Researcher: A glutamate on a helix of the target, a nuclear transport factor 2 family protein from Xanthomonas, is ringed by hydrogen bonds from this nanobody's CDR2 loop.

The target sequence is MNEKKDAERLMSELLEFAKKMLAQHGEFHPFGAYLSSSEEIVQVGVEGGSAREKVARIEASFRDLAARGGVRVFGIATNIDLAAGDGRVADAIQVFLEHRDGYCADVFFRYELDEGLTILETSAQQGDRRLFALSH

The starting nanobody is QGQLVESGGGLVQPGGSLRLSCADAGSISNTFYMGWYRQAPGKERELVARISFLGSTDYADFVKGRFTISRDNAKSTLYLQMNSLKPEDTAMYYCAKKTFDSSGGGYDYWGQGTRVTVSA

Here is the predicted structure of the unmutated complex.
């Protein structure tokens, strides 16, 4: 099983939805998705509360799903402010990805929303696993 | 307008090696995936190898471990190391790129190609 291929497939779906919301509405609220063992992608959203509260509820729901089995990778997309290397703050789409077999990353898509949406630069870093059956 | 420029093709004997390069003068780090494709006369263009943003790779079955795709992000260059070349590898080799800006599948940019000829 190629963990990165699963993660990239889910990342693409999350990114496309986030881009659509930004283009149409100028913003998007936190949402999640997962790739099932049966190759199905299921999107999850929550109503009400702050962005942080929405993420917490999505994560709780995903922990429950992980315990039941049948999920290969989870993803959570958020609209954030990212500190640039020169100290400025830039808009970014953050996609958190956690695969059942160990792969975990945060991917950042810096963007500009002027007369349209432009993805400027992307980066990825090691993520902190917190959805699948965690042991500490 | 293509921003991808291939190089490294040439004439080589069977069993030889070549390294193809694809210089990307475009956007620095908004690339989702890049790939090498080839087309022999009278045949359809086919995937040779692809590498994605997170580093996953795909190889066509005919490669059978002979070719290696890699990317040097600092130089904005994609490579294809081709070893144990066979006459059936003779083709035009094209570089292609998809960015995160575009939607859907496929590729946004194609290079002009570099010719590889494998003959005795």
């Amino acid at each position: 099983m190629n963990e990165k291929k699963d993660a990239e497939r889910l990342m693409s779906e999350l990114l496309e939805f986030a881009k659509k919301m930004l283009a149409q509405h100028g913003e998007f609220h936190p949402f999640g998705a997962y790739l099932s063992s049966s190759e199905e992608i299921v999107q999850v959203g929550v109503e009400g509360g702050s962005a942080r509260e929405k993420v917490a509820r999505i994560e709780a729901s995903f922990r429950d799903l992980a315990a039941r089995g049948g999920v290969r990778v989870f993803g959570i997309a958020t609209n954030i402010d990212l500190a640039a290397g020169d100290g400025r703050v830039a808009d970014a789409i953050q996609v958190f990805l956690e695969h059942r077999d160990g792969y975990c990353a945060d991917v950042f898509f810096r963007y500009e929303l002027d007369e349209g949406l432009t993805i400027l630069e992307t980066s990825a870093q090691q993520g902190d696993r917190r959805l699948f059956a965690l042991s500490h | 307008q293509g921003q991808l420029v291939e190089s490294g093709g040439g004439l080589v004997q069977p069993g030889g090696s070549l390294r193809l390069s694809c210089a990307d003068a475009g956007s620095i780090s908004n690339t989702f995936y890049m790939g090498w494709y080839r087309q022999a006369p009278g045949k359809e263009r086919e995937l040779v190898a692809r590498i994605s943003f997170l580093g996953s790779t795909d190889y066509a079955d005919f490669v059978k471990g002979r070719f290696t795709i890699s990317r040097d992000n600092a130089k904005s260059t994609l490579y294809l190391q081709m070893n144990s070349l066979k006459p059936e590898d003779t083709a035009m080799y094209y570089c292609a790129k998809k960015t995160f800006d575009s939607s859907g599948g496929g590729y946004d940019y194609w290079g002009q190609g570099t010719r590889v000829t494998v003959s005795a």

How do they meet?

Modeller: All structures and outcomes here are computed predictions, untested by experiment. Numbering runs sequentially along each chain, without an antibody scheme. The glutamate is target Glu8, bonded to binder Ser52, Ser56 and the Leu54 backbone. Nearby, binder Asp58 forms a salt bridge with target Lys5, and binder Phe53 lies against the target's strands. In CDR3, Phe100 sits between target helix and strands.

Researcher: What does the replacement L54F do?

Modeller: Predicted binding is weaker. Leucine rests against target Glu8 and Tyr103. Phenylalanine also reaches Met11 and Val107, but its backbone loses the hydrogen bond to Glu8. In this setting, the ring may fit only by shifting the loop.

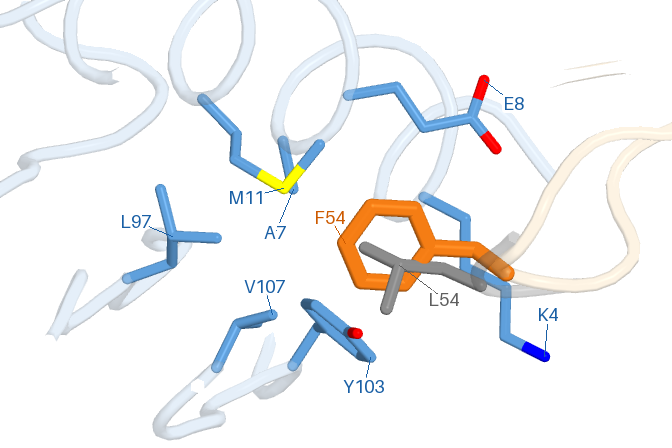
L54F near target Glu8, Met11 and Tyr103, with the old side chain gray, the new one orange and target residues blue. Only one of the repeated predictions is pictured each time, with dashes for its possible hydrogen bonds; the text follows the consensus of the predictions, so the two can differ.

Researcher: And S52D, D58E and F100M together?

Modeller: They are strongly disfavored by the calculation. The original residues engage target Glu8, Lys5 and the patch around Leu15, respectively, while the variant has no reliable placement. Aspartate at 52 might repel Glu8, but its effect is not isolated.

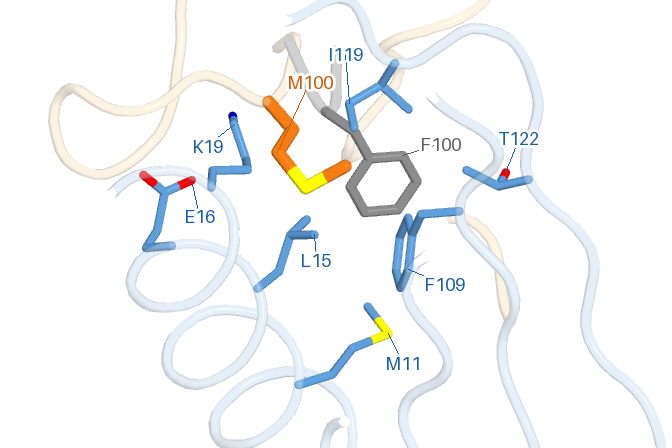
F100M overlaid on the earlier pose, near target Met11, Leu15 and Phe109.

Researcher: What about N30F in CDR1, with S56N and D58Y?

Modeller: That design is expected to hurt binding badly, and its position on the target is uncertain. Binder Asn30 only grazes the target, so losing the Ser56 hydroxyl at target Glu8 or the charge pairing with Lys5 is a plausible cause.

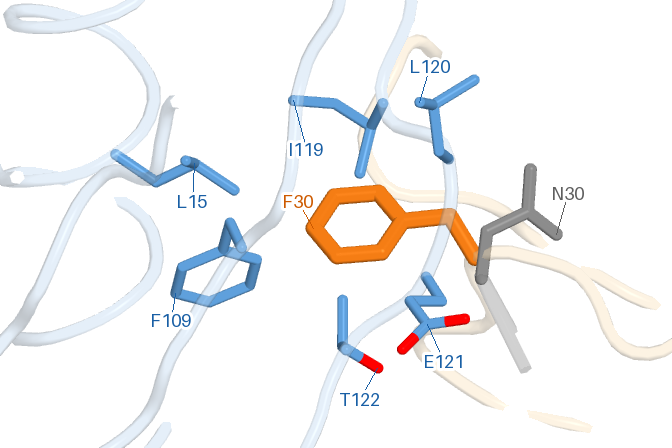
N30F superimposed on the earlier pose, beside target Ile119, Leu120 and Thr122.

Researcher: How do S52G and S103Y compare with the start?

Modeller: Predicted binding is stronger, making this the best design so far. Glycine gives up serine's hydrogen bond to target Glu8, but the backbones of binder Phe53 and Ser56 now bond to that glutamate, perhaps because the loop can settle closer. In CDR3, the new tyrosine trades a hydrogen bond to target Glu16 for packing against Lys19. Either replacement could be responsible, and both carry forward.

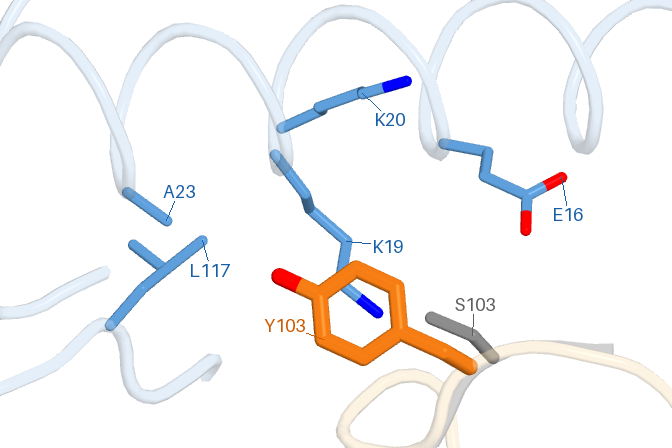
S103Y with target Glu16, Lys19 and Lys20.

Researcher: Suppose we add F32T, F53R and S102N.

Modeller: The combination is computed to be very unfavorable, with no dependable binding geometry. Beforehand, binder Phe32 touches target Met11 and Ser12, Phe53 covers Thr122 through Ala124, and the Ser102 backbone bonds to Lys19. Exchanging rings for polar or charged groups probably sacrifices useful packing.

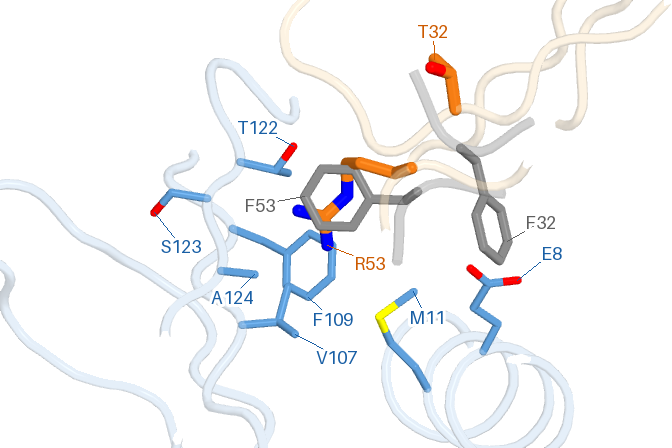
F53R and F32T laid over the earlier pose, near target Glu8, Met11 and Thr122.

Researcher: What happens with S29K, F53Q and S56Y?

Modeller: Predicted binding is far weaker, and new contacts cannot be assigned. Binder Ser29 bonds to target Thr122 through its backbone, which lysine could also do. Likelier problems are the missing ring at 53 and a bulky tyrosine where serine fits against target Lys4, Lys5 and Glu8.

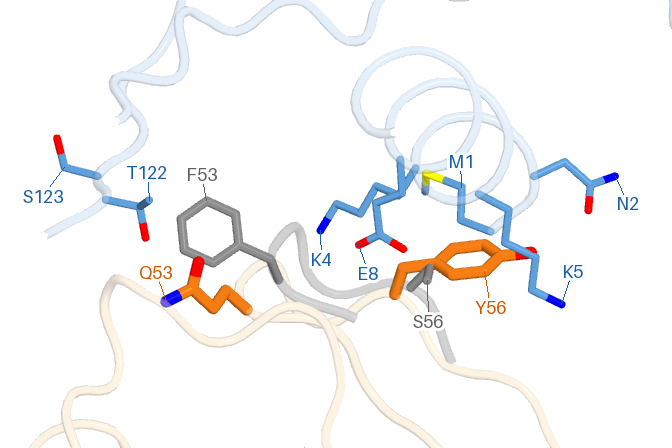
F53Q and S56Y on the earlier pose, with target Lys4, Lys5, Glu8 and Thr122.

Researcher: And D101N alone, in CDR3?

Modeller: It is expected to help, and joins the best design so far. Both side chains hydrogen-bond to the backbone of target Ile119, while packing moves from Thr118 to Ile119. A neutral amide may be easier than a carboxylate to shield from water against this strand.

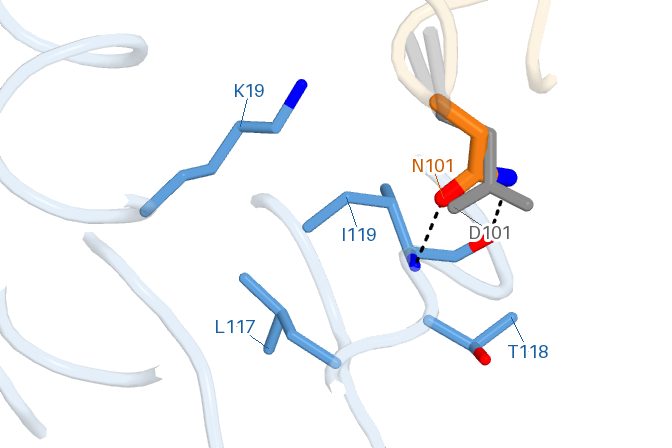
D101N beside target Leu117, Thr118 and Ile119.

Researcher: What does F32L change in CDR1?

Modeller: It is predicted to be neutral, so it is not kept. Leucine only brushes target Met11 and Ser12, where phenylalanine packs, suggesting that this ring contributes little.

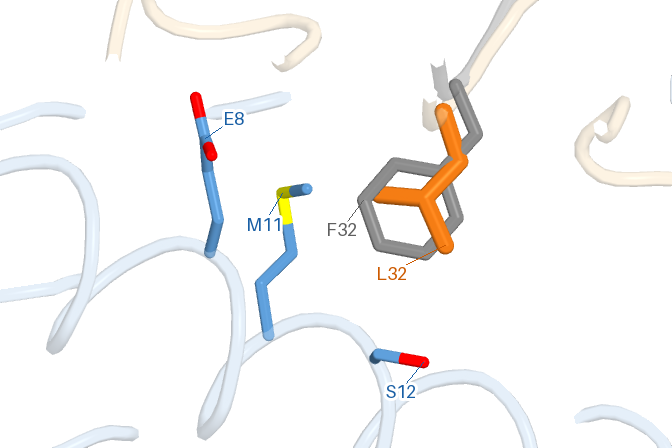
F32L with target Glu8, Met11 and Ser12.

Researcher: How does L54Q fare with F100I?

Modeller: The pair is predicted to be highly deleterious, leaving no trustworthy pose. Binder Leu54 contacts target Ala7, Glu8, Met11 and Tyr103, while Phe100 nestles among Met11, Leu15, Phe109 and Ile119. Glutamine may be too polar for its site, and branched isoleucine may fill the other poorly.

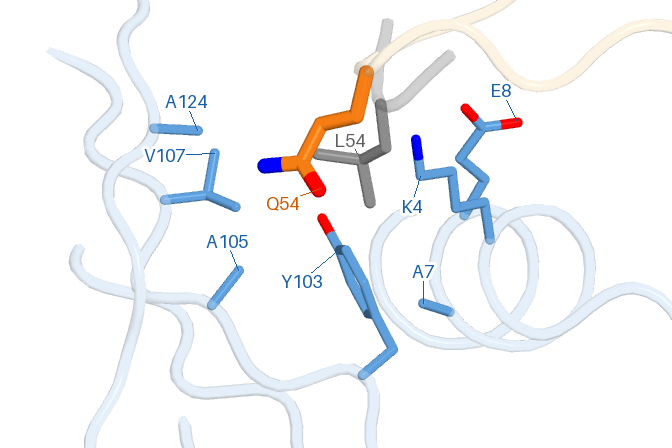
L54Q placed on the earlier pose, near target Ala7, Glu8 and Tyr103.

Researcher: Consider F32V, N101Q and Y103E.

Modeller: The calculation disfavors them heavily. Valine loses steady contact with the target, although glutamine keeps the bond to target Ile119 and adds bonds to Leu117 and Lys19. Glutamate gives up tyrosine's packing on target Lys19 without forming a salt bridge, and nearby Glu16 may repel it. The added hydrogen bonds apparently cannot offset the losses.

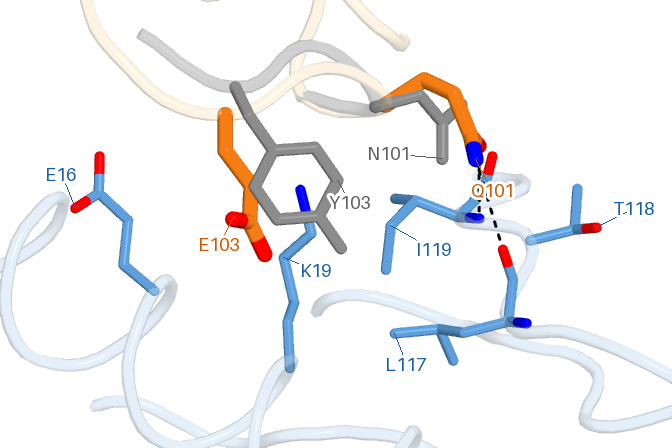
N101Q and Y103E with target Glu16, Lys19, Leu117 and Ile119.

Researcher: What about I28M with L54F?

Modeller: Predicted binding is about the same, and the pair is not adopted. Neither residue at 28 holds a steady contact. Phe54 keeps its backbone bond to target Glu8 this time and extends to Leu97, Ala105 and Val107. Binder Ser29 loses its bond to target Thr122, however, so gains and losses may cancel.

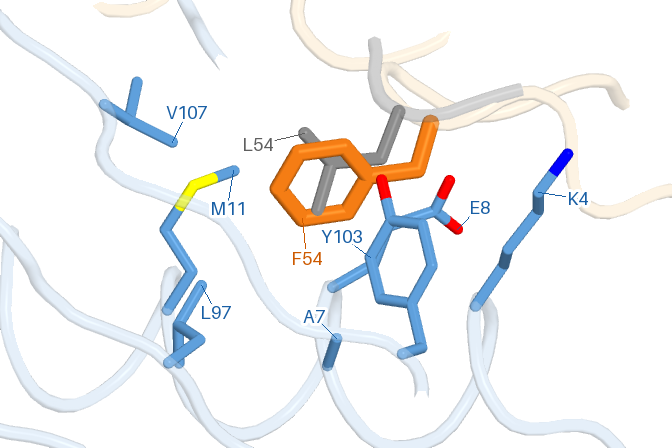
L54F among target Glu8, Leu97, Tyr103 and Val107.

Researcher: And F32L and L54F with G105S in CDR3?

Modeller: This design is favored by the calculation, and all three replacements carry forward. Phe54 again spreads across target helix and strands, Leu32 touches only lightly, and position 105 has no lasting contact before or after. The Ser29 bond is again lost, but binder Asn30 now bonds to target Thr122, and the Gly104 backbone to target Glu16. Ser105 might reshape CDR3, though no single replacement can take the credit.

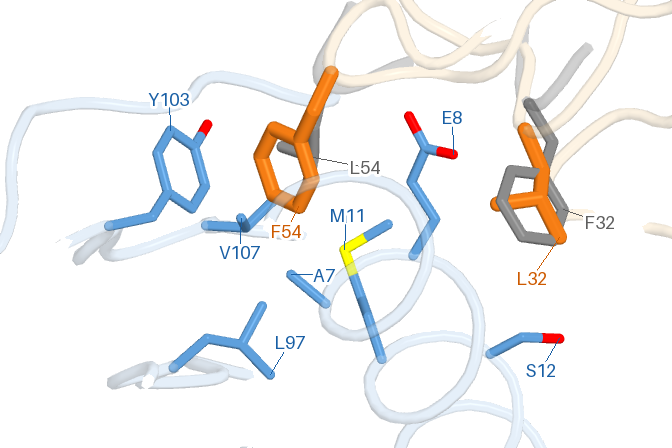
L54F and F32L with target Glu8, Met11, Ser12 and Val107.

Researcher: From there, what does F53W do?

Modeller: It is computed to be unfavorable. Tryptophan retains the backbone bond to target Glu8 and the packing on Met11 and Thr122, but loses Val107 and Ala124. The larger ring probably cannot sit as snugly on the strands.

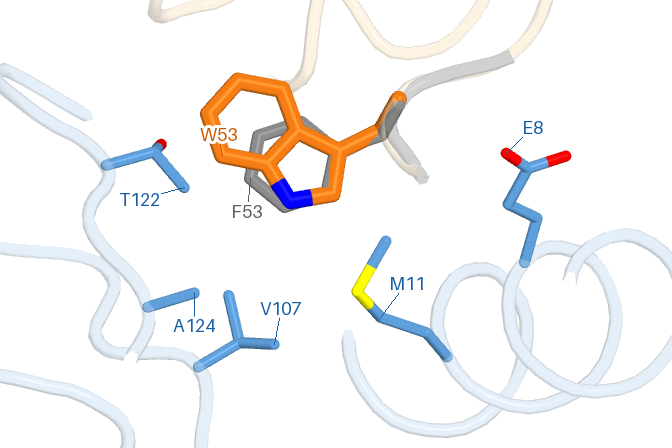
F53W beside target Met11, Val107, Thr122 and Ala124.

Researcher: And F100M by itself?

Modeller: Predicted binding hardly changes, so phenylalanine stays. Methionine loses target Met11 but preserves contact with Leu15, Phe109, Ile119 and Thr122, plus the backbone bond to Lys19. A flexible hydrophobic chain seems sufficient. That points toward S52D or D58E in the earlier combination, although the background differs.

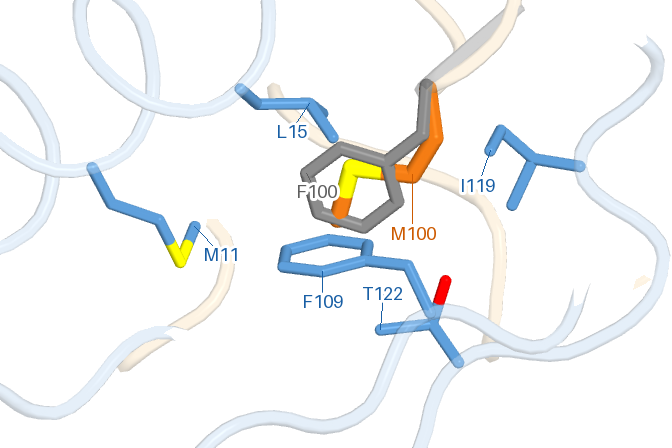
F100M among target Met11, Leu15, Phe109 and Ile119.

Researcher: How about F54Y, T57L and N101Y?

Modeller: They are expected to hurt greatly, and the complex cannot be placed with confidence. Binder Thr57 scarcely meets target Lys5. Tyrosine at 54 could bury a hydroxyl in phenylalanine's largely nonpolar site, while tyrosine at 101 removes the amide that bonds to target Ile119. Either explanation is conjecture.

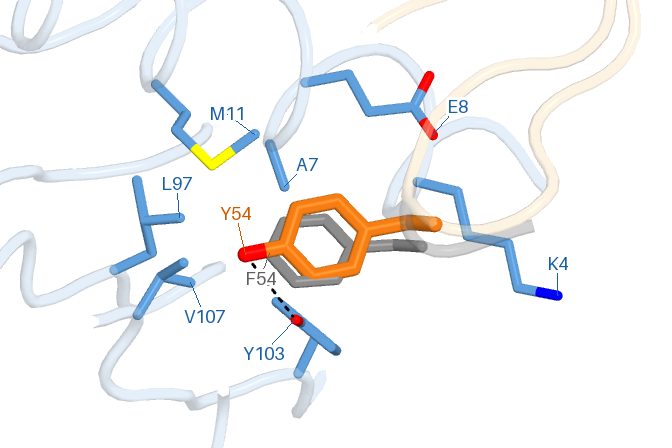
F54Y overlaid on the earlier pose, near target Leu97, Tyr103 and Val107.

Researcher: Which design is best overall?

Modeller: The one carrying F32L, S52G, L54F, D101N, S103Y and G105S, whose predicted binding is far stronger than the start's, with a confidently modelled interface.

Its sequence is QGQLVESGGGLVQPGGSLRLSCADAGSISNTLYMGWYRQAPGKERELVARIGFFGSTDYADFVKGRFTISRDNAKSTLYLQMNSLKPEDTAMYYCAKKTFNSYGSGYDYWGQGTRVTVSA

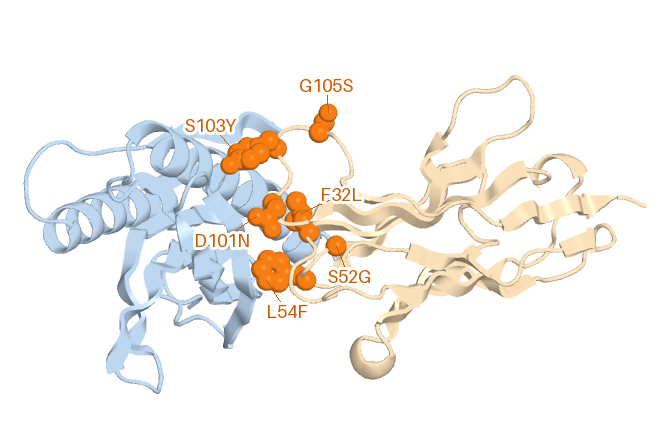
The final complex, with the target pale blue, the binder pale orange and side chains that differ from the start as orange spheres.

Researcher: So what does this target want from a binder?

Modeller: The predictions favor a CDR2 that surrounds target Glu8 with hydrogen bonds, with glycine at 52, serine at 56, and Asp58 paired with target Lys5. They prefer phenylalanine to tryptophan at 53. Position 54 suits a hydrophobic residue, though whether phenylalanine is an improvement depends on the surrounding sequence.

In CDR3, they favor phenylalanine or methionine at 100, asparagine at 101 against the target Ile119 backbone, and tyrosine at 103 against target Lys19, the last supported only in combination. Things to avoid probably include acids near target Glu8 and Glu16, polar side chains at binder 53 and 54, and bulky ones at 56 and 101, although those warnings come from designs with several replacements at once.